# Mutations of an antibody Fv against a KEOPS complex subunit

The target was a KEOPS complex subunit, or possibly one domain of it, from Candidatus Bathyarchaeota archaeon.

Target sequence: MKAEIKIFYKNENHAEAIAKALQPDNFSTPPKIKVKTINVKNIVVSKVECKKKIESFIETIDDLLRCLQVAENILKKL

Starting Fv, numbered sequentially along each chain: VH: EVQLVESGGGLVQPGGSLRLSCAASEFIISKHEMSWVRQAPGKGLEWVSVIDEDGTTYYADSVKGRFTISRDNSKNTLYLQMNSLRAEDTGVYYCARENRRLIIYWGQGTLVTVSS VL: DIQMTQSPSSLSASVGDRVTITCQASQDIDDYLNWYQQKPGKAPKLLIFDAYIKLTGVPSRFSASGSGTDFTFTISSLQPEDIATYYCHQGYSNPQTFGQGTRLEIK

Here is the predicted structure of the unmutated complex.
Amino acid sequence: MKAEIKIFYKNENHAEAIAKALQPDNFSTPPKIKVKTINVKNIVVSKVECKKKIESFIETIDDLLRCLQVAENILKKL
Amino acid sequence: EVQLVESGGGLVQPGGSLRLSCAASEFIISKHEMSWVRQAPGKGLEWVSVIDEDGTTYYADSVKGRFTISRDNSKNTLYLQMNSLRAEDTGVYYCARENRRLIIYWGQGTLVTVSS
Amino acid sequence: DIQMTQSPSSLSASVGDRVTITCQASQDIDDYLNWYQQKPGKAPKLLIFDAYIKLTGVPSRFSASGSGTDFTFTISSLQPEDIATYYCHQGYSNPQTFGQGTRLEIK
């Protein structure tokens, strides 16, 4: 199972900050799920790949989106 | 917008030296991976070298021991020192900005010609 | 070093044709395979990264797939503005490497 999440930001600095916040080291990733996040200019792209149960896949996407919301709230206060 | 402007290309004899410069604007080069990619006339792309945020450097085998990538953070400028130049080093040299080995921003290139 | 073998080296096709370019890595590079387009006299442009992810603004006729060692780039219906040289590139490890390129022309 694979999912791609693209998010558009106002400028590249915001996208870089979000992509850094979404690195695997900054949230829990199950052992058999791959999460890759990179920014390309003002766009953040997260790729989630799971070779296992859909429930684990959905949980990982939910955790990624929660990390995203936290990072965006921090950037709004700047 | 992000801009990369190369300079310092020109004609040089075999065995000679040349230093390329790349002036970066709208970003801080020490916070990014910066690289050089070259292209011989009518030929394909060849990755040459990268300097990481922490200053770690990597080189293609074809240039190891002859080329040195460096930067001056106070001038926001990337360099490529090319020594012991050979005819096969002839080409257009692009300055580039990477993100984890993905090349996203390119300059317009500067031509290096190695000929007697 | 990881060697990238791209095929074909040149290709001539008609407008509306399906075009397929292949790239083979000398070792498993997972999905760290990128596709660049270069028009004459210009710097290369990133089209597709991580085997299949298209940048914004890349037309829907462009697609790519693969993992491990075998990768494919497809233009489903060739347009005149697609005339360029296409390169695969591995971002798996340094030193990074490109395929030798595929020059695409319109008949």

All structures and binding effects described here were computed rather than observed in experiments.

## Heavy-chain H32Y

The first variant put tyrosine in place of heavy-chain His32, a CDR-H1 residue that only grazed the target's helical Glu16. Predicted affinity was essentially unchanged, and the starting design remained the baseline.

The tyrosine lay against Glu16 and hydrogen-bonded to it, but light-chain Asp30 lost its salt bridge to target Lys36. The gain and the loss may have cancelled.

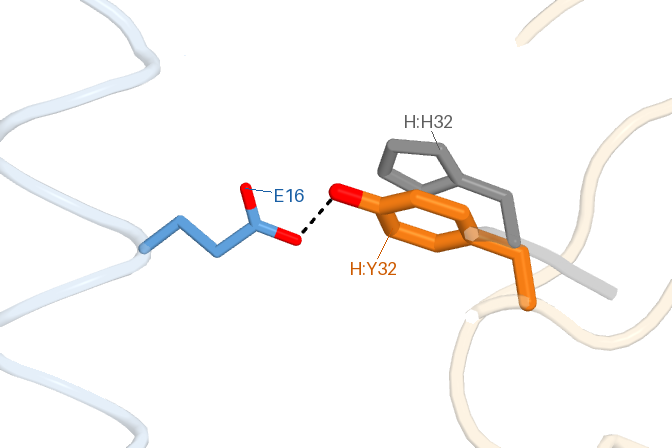
Heavy-chain H32Y beside target Glu16, with the old side chain in gray, the new one in orange and the target in blue. These views use one predicted model apiece and draw its polar contacts as dashes; some don't hold up in repeat predictions, and the text doesn't count them.

## Heavy-chain L102V

Heavy-chain Leu102, in CDR-H3, rested against Val40 on a target strand and was shortened to valine. Computed binding went up, and this variant became the baseline.

Valine kept the Val40 contact. Light-chain Phe49 now also reached target Ile43, and light-chain Ile53 reached target Lys6, although the Asp30 salt bridge to target Lys36 was lost. The smaller side chain may have let the light chain settle more closely onto the strands.

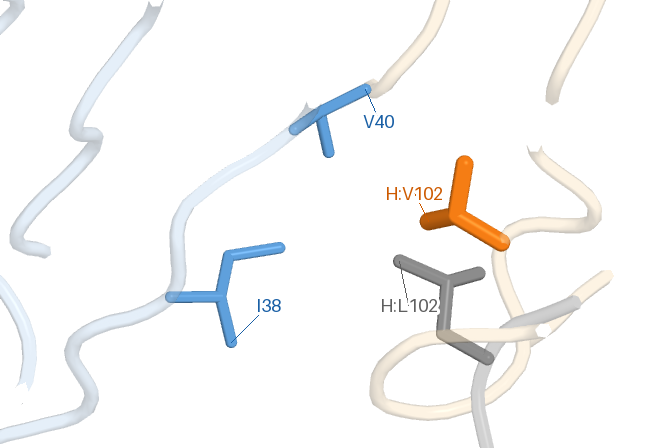
Heavy-chain L102V with target Ile38 and Val40.

## Heavy-chain Y105L

Heavy-chain Tyr105, in CDR-H3, hydrogen-bonded to target Glu12 and lay against both Glu12 and Lys41. With leucine there, the Fv was expected to be a much weaker binder, and the baseline was kept.

No reliable binding arrangement emerged. Leucine has neither a hydroxyl for the glutamate nor a flat ring for the long target side chains to rest on, and either loss could have mattered.

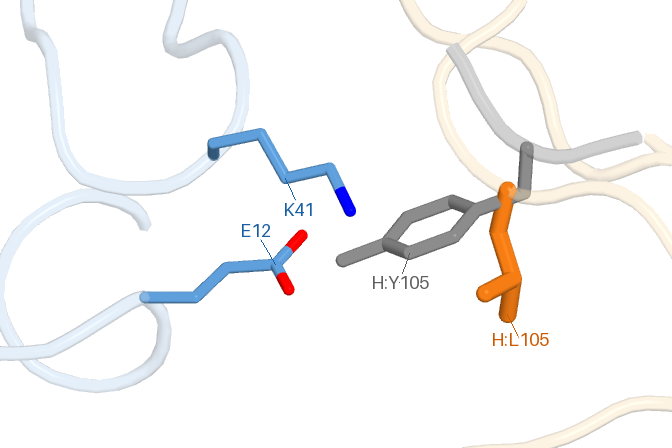
Heavy-chain Y105L with target Glu12 and Lys41.

## Heavy-chain R97D and N99D, light-chain Y52L

In CDR-H3, heavy-chain Arg97 formed a salt bridge with target Glu12, and Asn99 hydrogen-bonded to the backbone of target Asn39. Both became aspartate, while light-chain Tyr52, which touched and hydrogen-bonded to target Glu4 from CDR-L2, became leucine. The variant badly underperformed in silico and was dropped.

The Fv could not be placed with confidence. Aspartate at 97 would set a negative charge against Glu12, and at 99 it would remove a side-chain hydrogen-bond donor. Both were plausible causes, but the mutations were not separated.

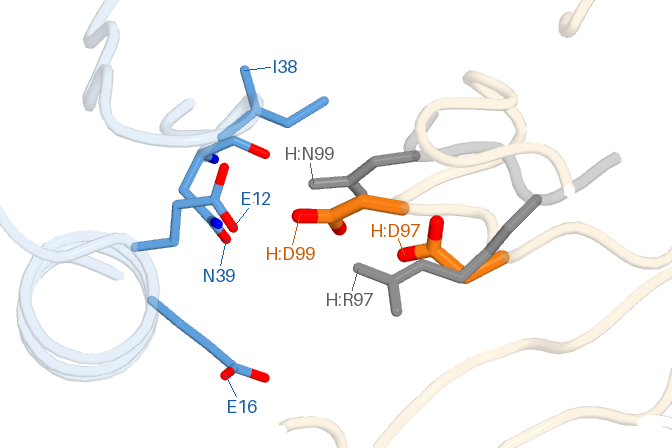
Heavy-chain R97D and N99D with target Glu12, Glu16, Ile38 and Asn39.

## Heavy-chain V102Y and I104Y, light-chain Y32D

Tyrosines replaced heavy-chain Val102, which touched target Val40, and its CDR-H3 neighbor Ile104, which touched Val40 and Lys41. Light-chain Tyr32, in CDR-L1 and only just reaching target Lys36, became aspartate. Predicted affinity was far lower, so the baseline stood.

The modelled complex was too uncertain to show contacts. Two large rings may have crowded the space around Val40, consistent with the earlier benefit of shrinking residue 102, though the aspartate could also have contributed.

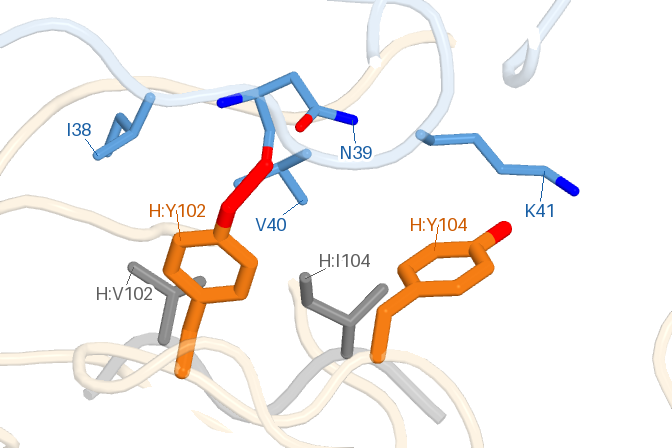
Heavy-chain V102Y and I104Y with target Ile38, Asn39, Val40 and Lys41.

## Light-chain F49S

Light-chain Phe49, a framework residue, covered target Val40, Ile43 and Val45. This variant changed it to serine. Computed binding fell sharply, and phenylalanine was retained.

No dependable pose was found. A small polar side chain would leave this hydrophobic strand surface uncovered, which suggested that the framework supplied a central part of the interface.

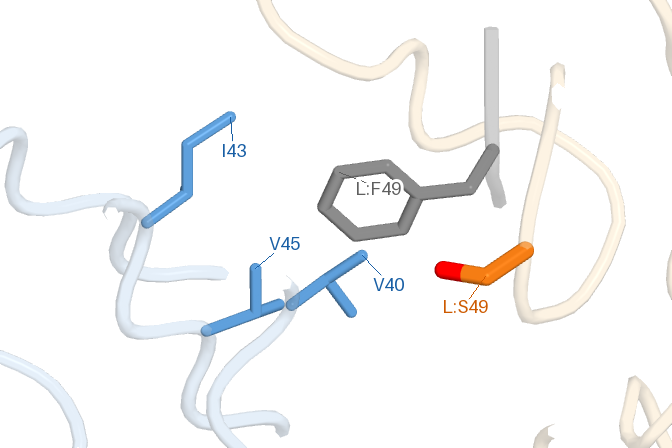
Light-chain F49S with target Val40, Ile43 and Val45.

## Light-chain F49L, D50T and T56S

Light-chain Phe49, over the same hydrophobic patch, became leucine. In CDR-L2, Asp50, salt-bridged to target Lys47, became threonine, and Thr56, hydrogen-bonded to target Asn42, became serine. The result was expected to be a weaker binder and was not carried forward.

Leucine held only Val40. Thr50 hydrogen-bonded to Lys47 through side chain and backbone but offered no charge, and Ser56 merely brushed target Phe8, Asn42 and Ile43. Heavy-chain Val102 shifted from target Val40 to Ile38, and light-chain Asp30 gained salt bridges to target Lys34 and Lys36. Those gains apparently did not offset the thinner coverage and lost interactions, for which no single mutation could be blamed.

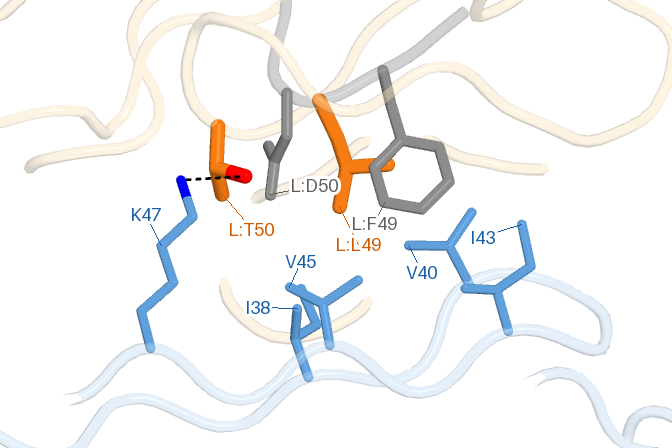
Light-chain F49L and D50T with target Ile38, Val40, Ile43, Val45 and Lys47.

## Heavy-chain Y105K, light-chain Y52F and I53S

Lysine replaced heavy-chain Tyr105, the partner of target Glu12 and Lys41. Light-chain Tyr52, hydrogen-bonded to target Glu4, became phenylalanine, and light-chain Ile53, which lay against target Lys6, Ile43 and Val45, became serine. This combination underperformed by a wide margin in silico, leaving the baseline in place.

There was no trustworthy complex to inspect. Losing the ring at 105 had already been costly on its own, and serine at 53 probably removed further hydrophobic coverage, but their shares were unknown.

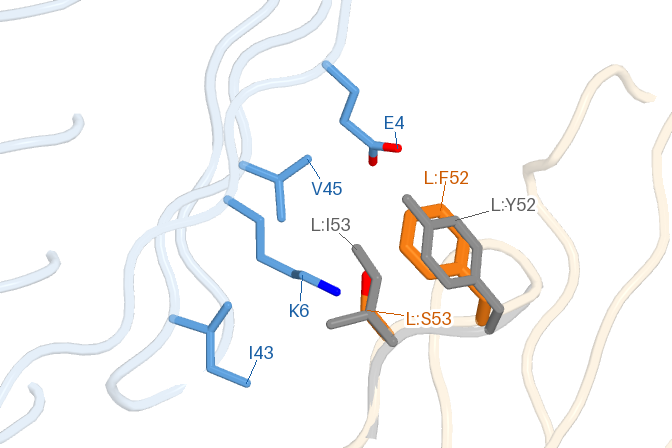
Light-chain I53S and Y52F overlaid on the baseline's pose, with target Glu4, Lys6, Ile43 and Val45.

## Heavy-chain H32Y, light-chain Y32Q and Y92D

Heavy-chain His32, at the fringe of target Glu16, again became tyrosine. Light-chain Tyr32, in marginal contact with target Lys36, became glutamine, and light-chain Tyr92, a CDR-L3 residue without a steady target contact, became aspartate. Predicted affinity was higher, and all three mutations entered the baseline.

Heavy-chain Tyr32 again touched and hydrogen-bonded to Glu16, light-chain Gln32 hydrogen-bonded to Lys36, and Asp92 made no consistent contact. Glutamine's amide oxygen suits a lysine, and aspartate might have helped through longer-range attraction. Since H32Y alone had been neutral in the starting design, the light-chain mutations probably contributed, but neither was isolated.

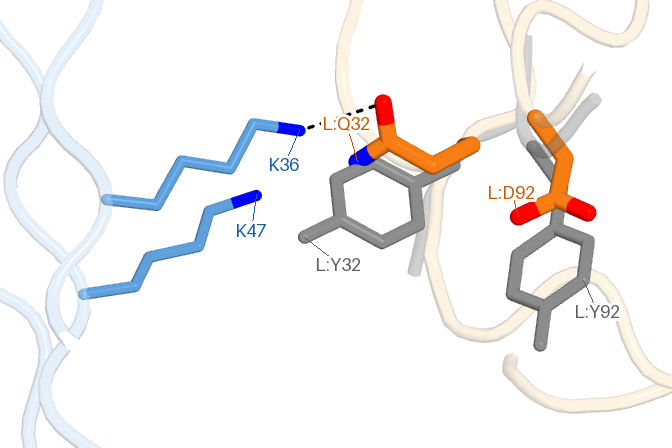
Light-chain Y32Q and Y92D with target Lys36 and Lys47.

## Heavy-chain R100Q

Heavy-chain Arg100, in CDR-H3, had hydrogen-bonded to target Gln23 and the Thr37 backbone in the starting design, but in the baseline it simply rested on Ile38. It was mutated to glutamine. The variant outperformed the baseline in silico and replaced it.

Gln100 kept the Ile38 contact and restored a hydrogen bond to the Thr37 backbone. The shorter amide probably fitted the strand better, and shedding a positive charge near this lysine-rich surface may also have helped.

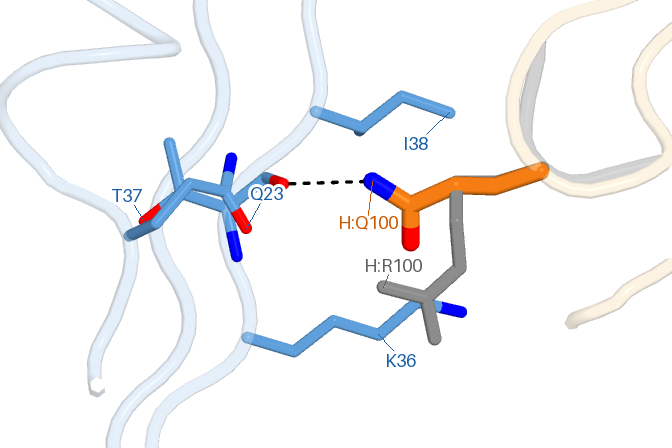
Heavy-chain R100Q with target Gln23, Lys36, Thr37 and Ile38.

## Light-chain F49Y

This variant added a hydroxyl to light-chain Phe49, the ring over target Val40, Ile43 and Val45. Computed binding dropped steeply, and the baseline was unchanged.

The prediction did not settle on a credible pose. The hydroxyl may have clashed or been buried without a partner. Together with the serine and leucine variants, this pointed to a site needing a large, wholly nonpolar side chain.

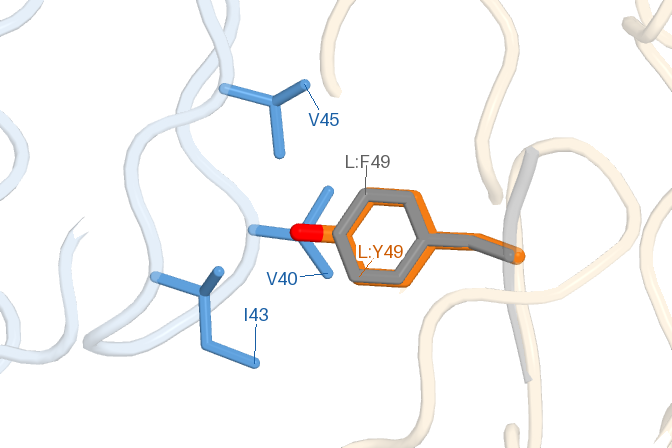
Light-chain F49Y overlaid on the baseline's pose, with target Val40, Ile43 and Val45.

## Heavy-chain Y105R, light-chain D50Y and L55D

Heavy-chain Tyr105, against target Glu12 and Lys41, became arginine. Light-chain Asp50, paired with target Lys47, became tyrosine, and light-chain Leu55, touching target Lys41 from CDR-L2, became aspartate. The Fv was expected to be a far weaker binder, and none of these mutations was kept.

Arg105 formed a salt bridge with Glu12 but brought its positive charge against Lys41. Tyr50 traded the Lys47 salt bridge for packing against Ile38 and Lys47, while Asp55 formed a salt bridge with Lys41.

Light-chain Asp30 gained salt bridges to target Lys34 and Lys36, and Asp31 to Lys36. Meanwhile light-chain Gln32, Ile53 and Thr56 lost their contacts with target Lys36, Ile43 and Asn42, respectively. Extra charge pairs apparently could not make up for a disturbed fit.

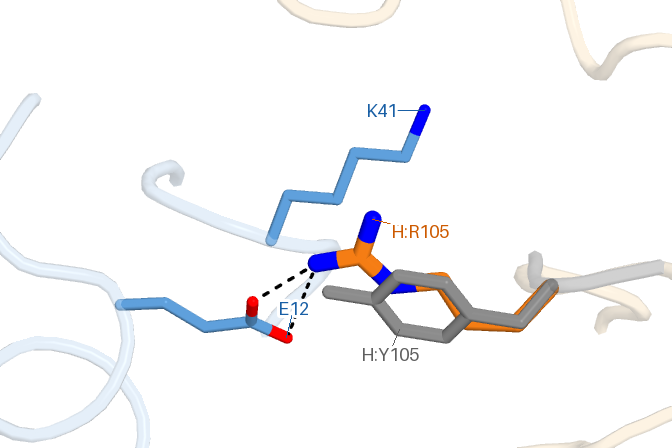
Heavy-chain Y105R with target Glu12 and Lys41.

## Heavy-chain N99M

Heavy-chain Asn99, which hydrogen-bonded to both the backbone and side chain of target Asn39, was replaced by methionine. Predicted affinity was much lower, so asparagine stayed.

Methionine only skimmed target Ile38 and Asn39, and a new salt bridge from light-chain Asp30 to target Lys2 did not compensate. The amide's hydrogen bonds probably anchored CDR-H3 to the strand, a reading also compatible with the earlier variant containing N99D.

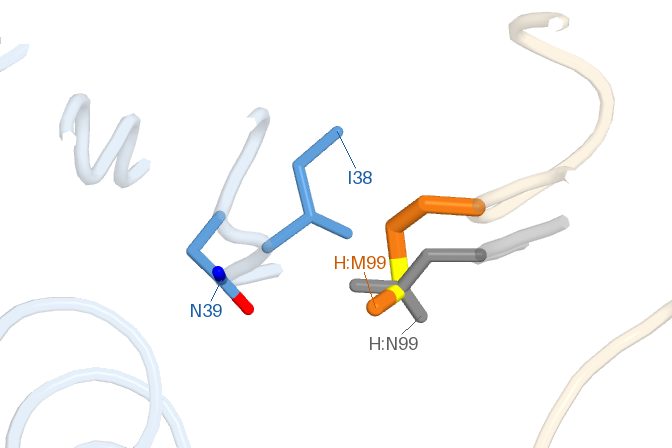
Heavy-chain N99M with target Ile38 and Asn39.

## Light-chain Y52E

Light-chain Tyr52 lay against target Glu4 and hydrogen-bonded to it. Changing it to glutamate left computed binding about level, and the baseline was retained.

Glu52 lost those interactions and sat near the like charge of Glu4, while light-chain Leu55 gained contact with target Val40. The contacts did not readily explain this tolerance. It did suggest that losing Tyr52 was not the main problem in the earlier combinations that mutated it.

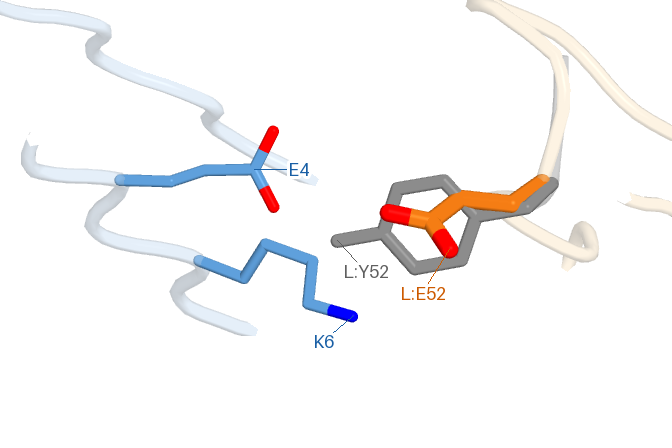
Light-chain Y52E with target Glu4 and Lys6.

## Light-chain L55F

Light-chain Leu55, resting against target Lys41, was enlarged to phenylalanine. The variant underperformed severely in silico and was set aside.

The ring touched both Val40 and Lys41, and light-chain Asp50 packed against target Lys47, but light-chain Ile53 lost target Lys6 and Ile43. Those were contacts it had held in the baseline, so the added bulk may have levered CDR-L2 away from the strands.

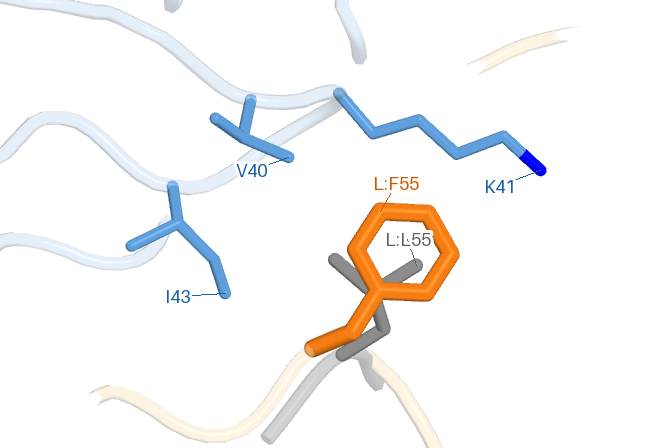
Light-chain L55F with target Val40, Lys41 and Ile43.

## Heavy-chain Y32R

Heavy-chain Tyr32, which touched and hydrogen-bonded to target Glu16, became arginine. Predicted affinity stayed about the same, and tyrosine remained in the baseline.

Arginine formed a salt bridge with Glu16 instead. Histidine, tyrosine and arginine all performed similarly in single-mutation comparisons, suggesting that this contact contributed little.

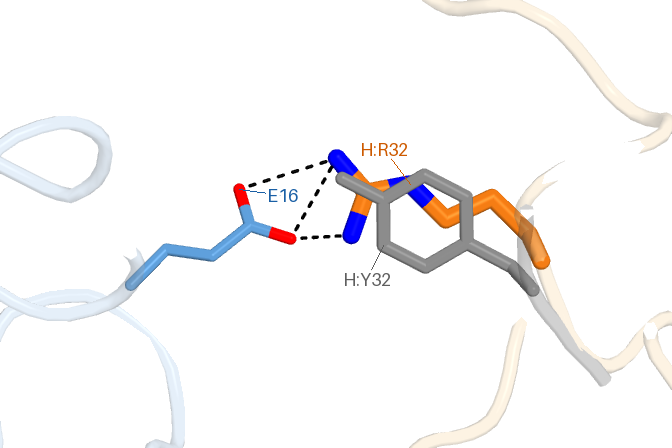
Heavy-chain Y32R with target Glu16.

## The resulting design

The best design carried heavy-chain H32Y, R100Q and L102V with light-chain Y32Q and Y92D. It was expected to be a much stronger binder than the starting Fv, and its interface was modelled with confidence.

Final Fv: VH: EVQLVESGGGLVQPGGSLRLSCAASEFIISKYEMSWVRQAPGKGLEWVSVIDEDGTTYYADSVKGRFTISRDNSKNTLYLQMNSLRAEDTGVYYCARENQRVIIYWGQGTLVTVSS VL: DIQMTQSPSSLSASVGDRVTITCQASQDIDDQLNWYQQKPGKAPKLLIFDAYIKLTGVPSRFSASGSGTDFTFTISSLQPEDIATYYCHQGDSNPQTFGQGTRLEIK

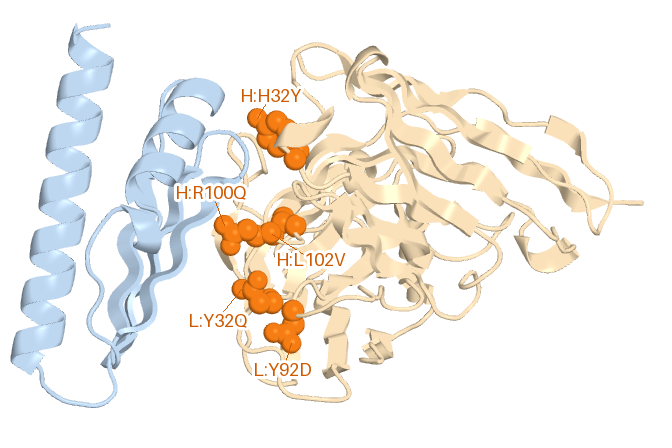
The whole final complex, with the target in pale blue, the Fv in pale orange and the side chains that differ from the start as orange spheres.

## What the predictions favor

The predictions favored close nonpolar coverage of target Val40, Ile43 and Val45, centered on light-chain Phe49. Aliphatic side chains surrounded it at light-chain 53 and 55 and heavy-chain 104, with valine preferred to leucine at heavy-chain 102. Shrinking Phe49, giving it a hydroxyl or enlarging Leu55 was disfavored.

Along the target strand from Lys36 to Asn39, neutral amides were favored: heavy-chain Asn99 for Asn39, heavy-chain Gln100 for the Thr37 backbone and, less certainly, light-chain Gln32 for Lys36. Target Glu12 and Lys41 were best served by heavy-chain Tyr105, and every variant replacing it had much lower predicted affinity. The salt bridges from heavy-chain Arg97 to target Glu12 and light-chain Asp50 to target Lys47 looked worth preserving, though these residues were only mutated in combinations.

Heavy-chain 32 and light-chain 52, facing target Glu16 and Glu4, tolerated changes of charge. Adding salt bridges did not by itself raise computed binding, and the predictions argued against gaining them at the expense of the hydrophobic fit or the hydrogen bonds to the strand.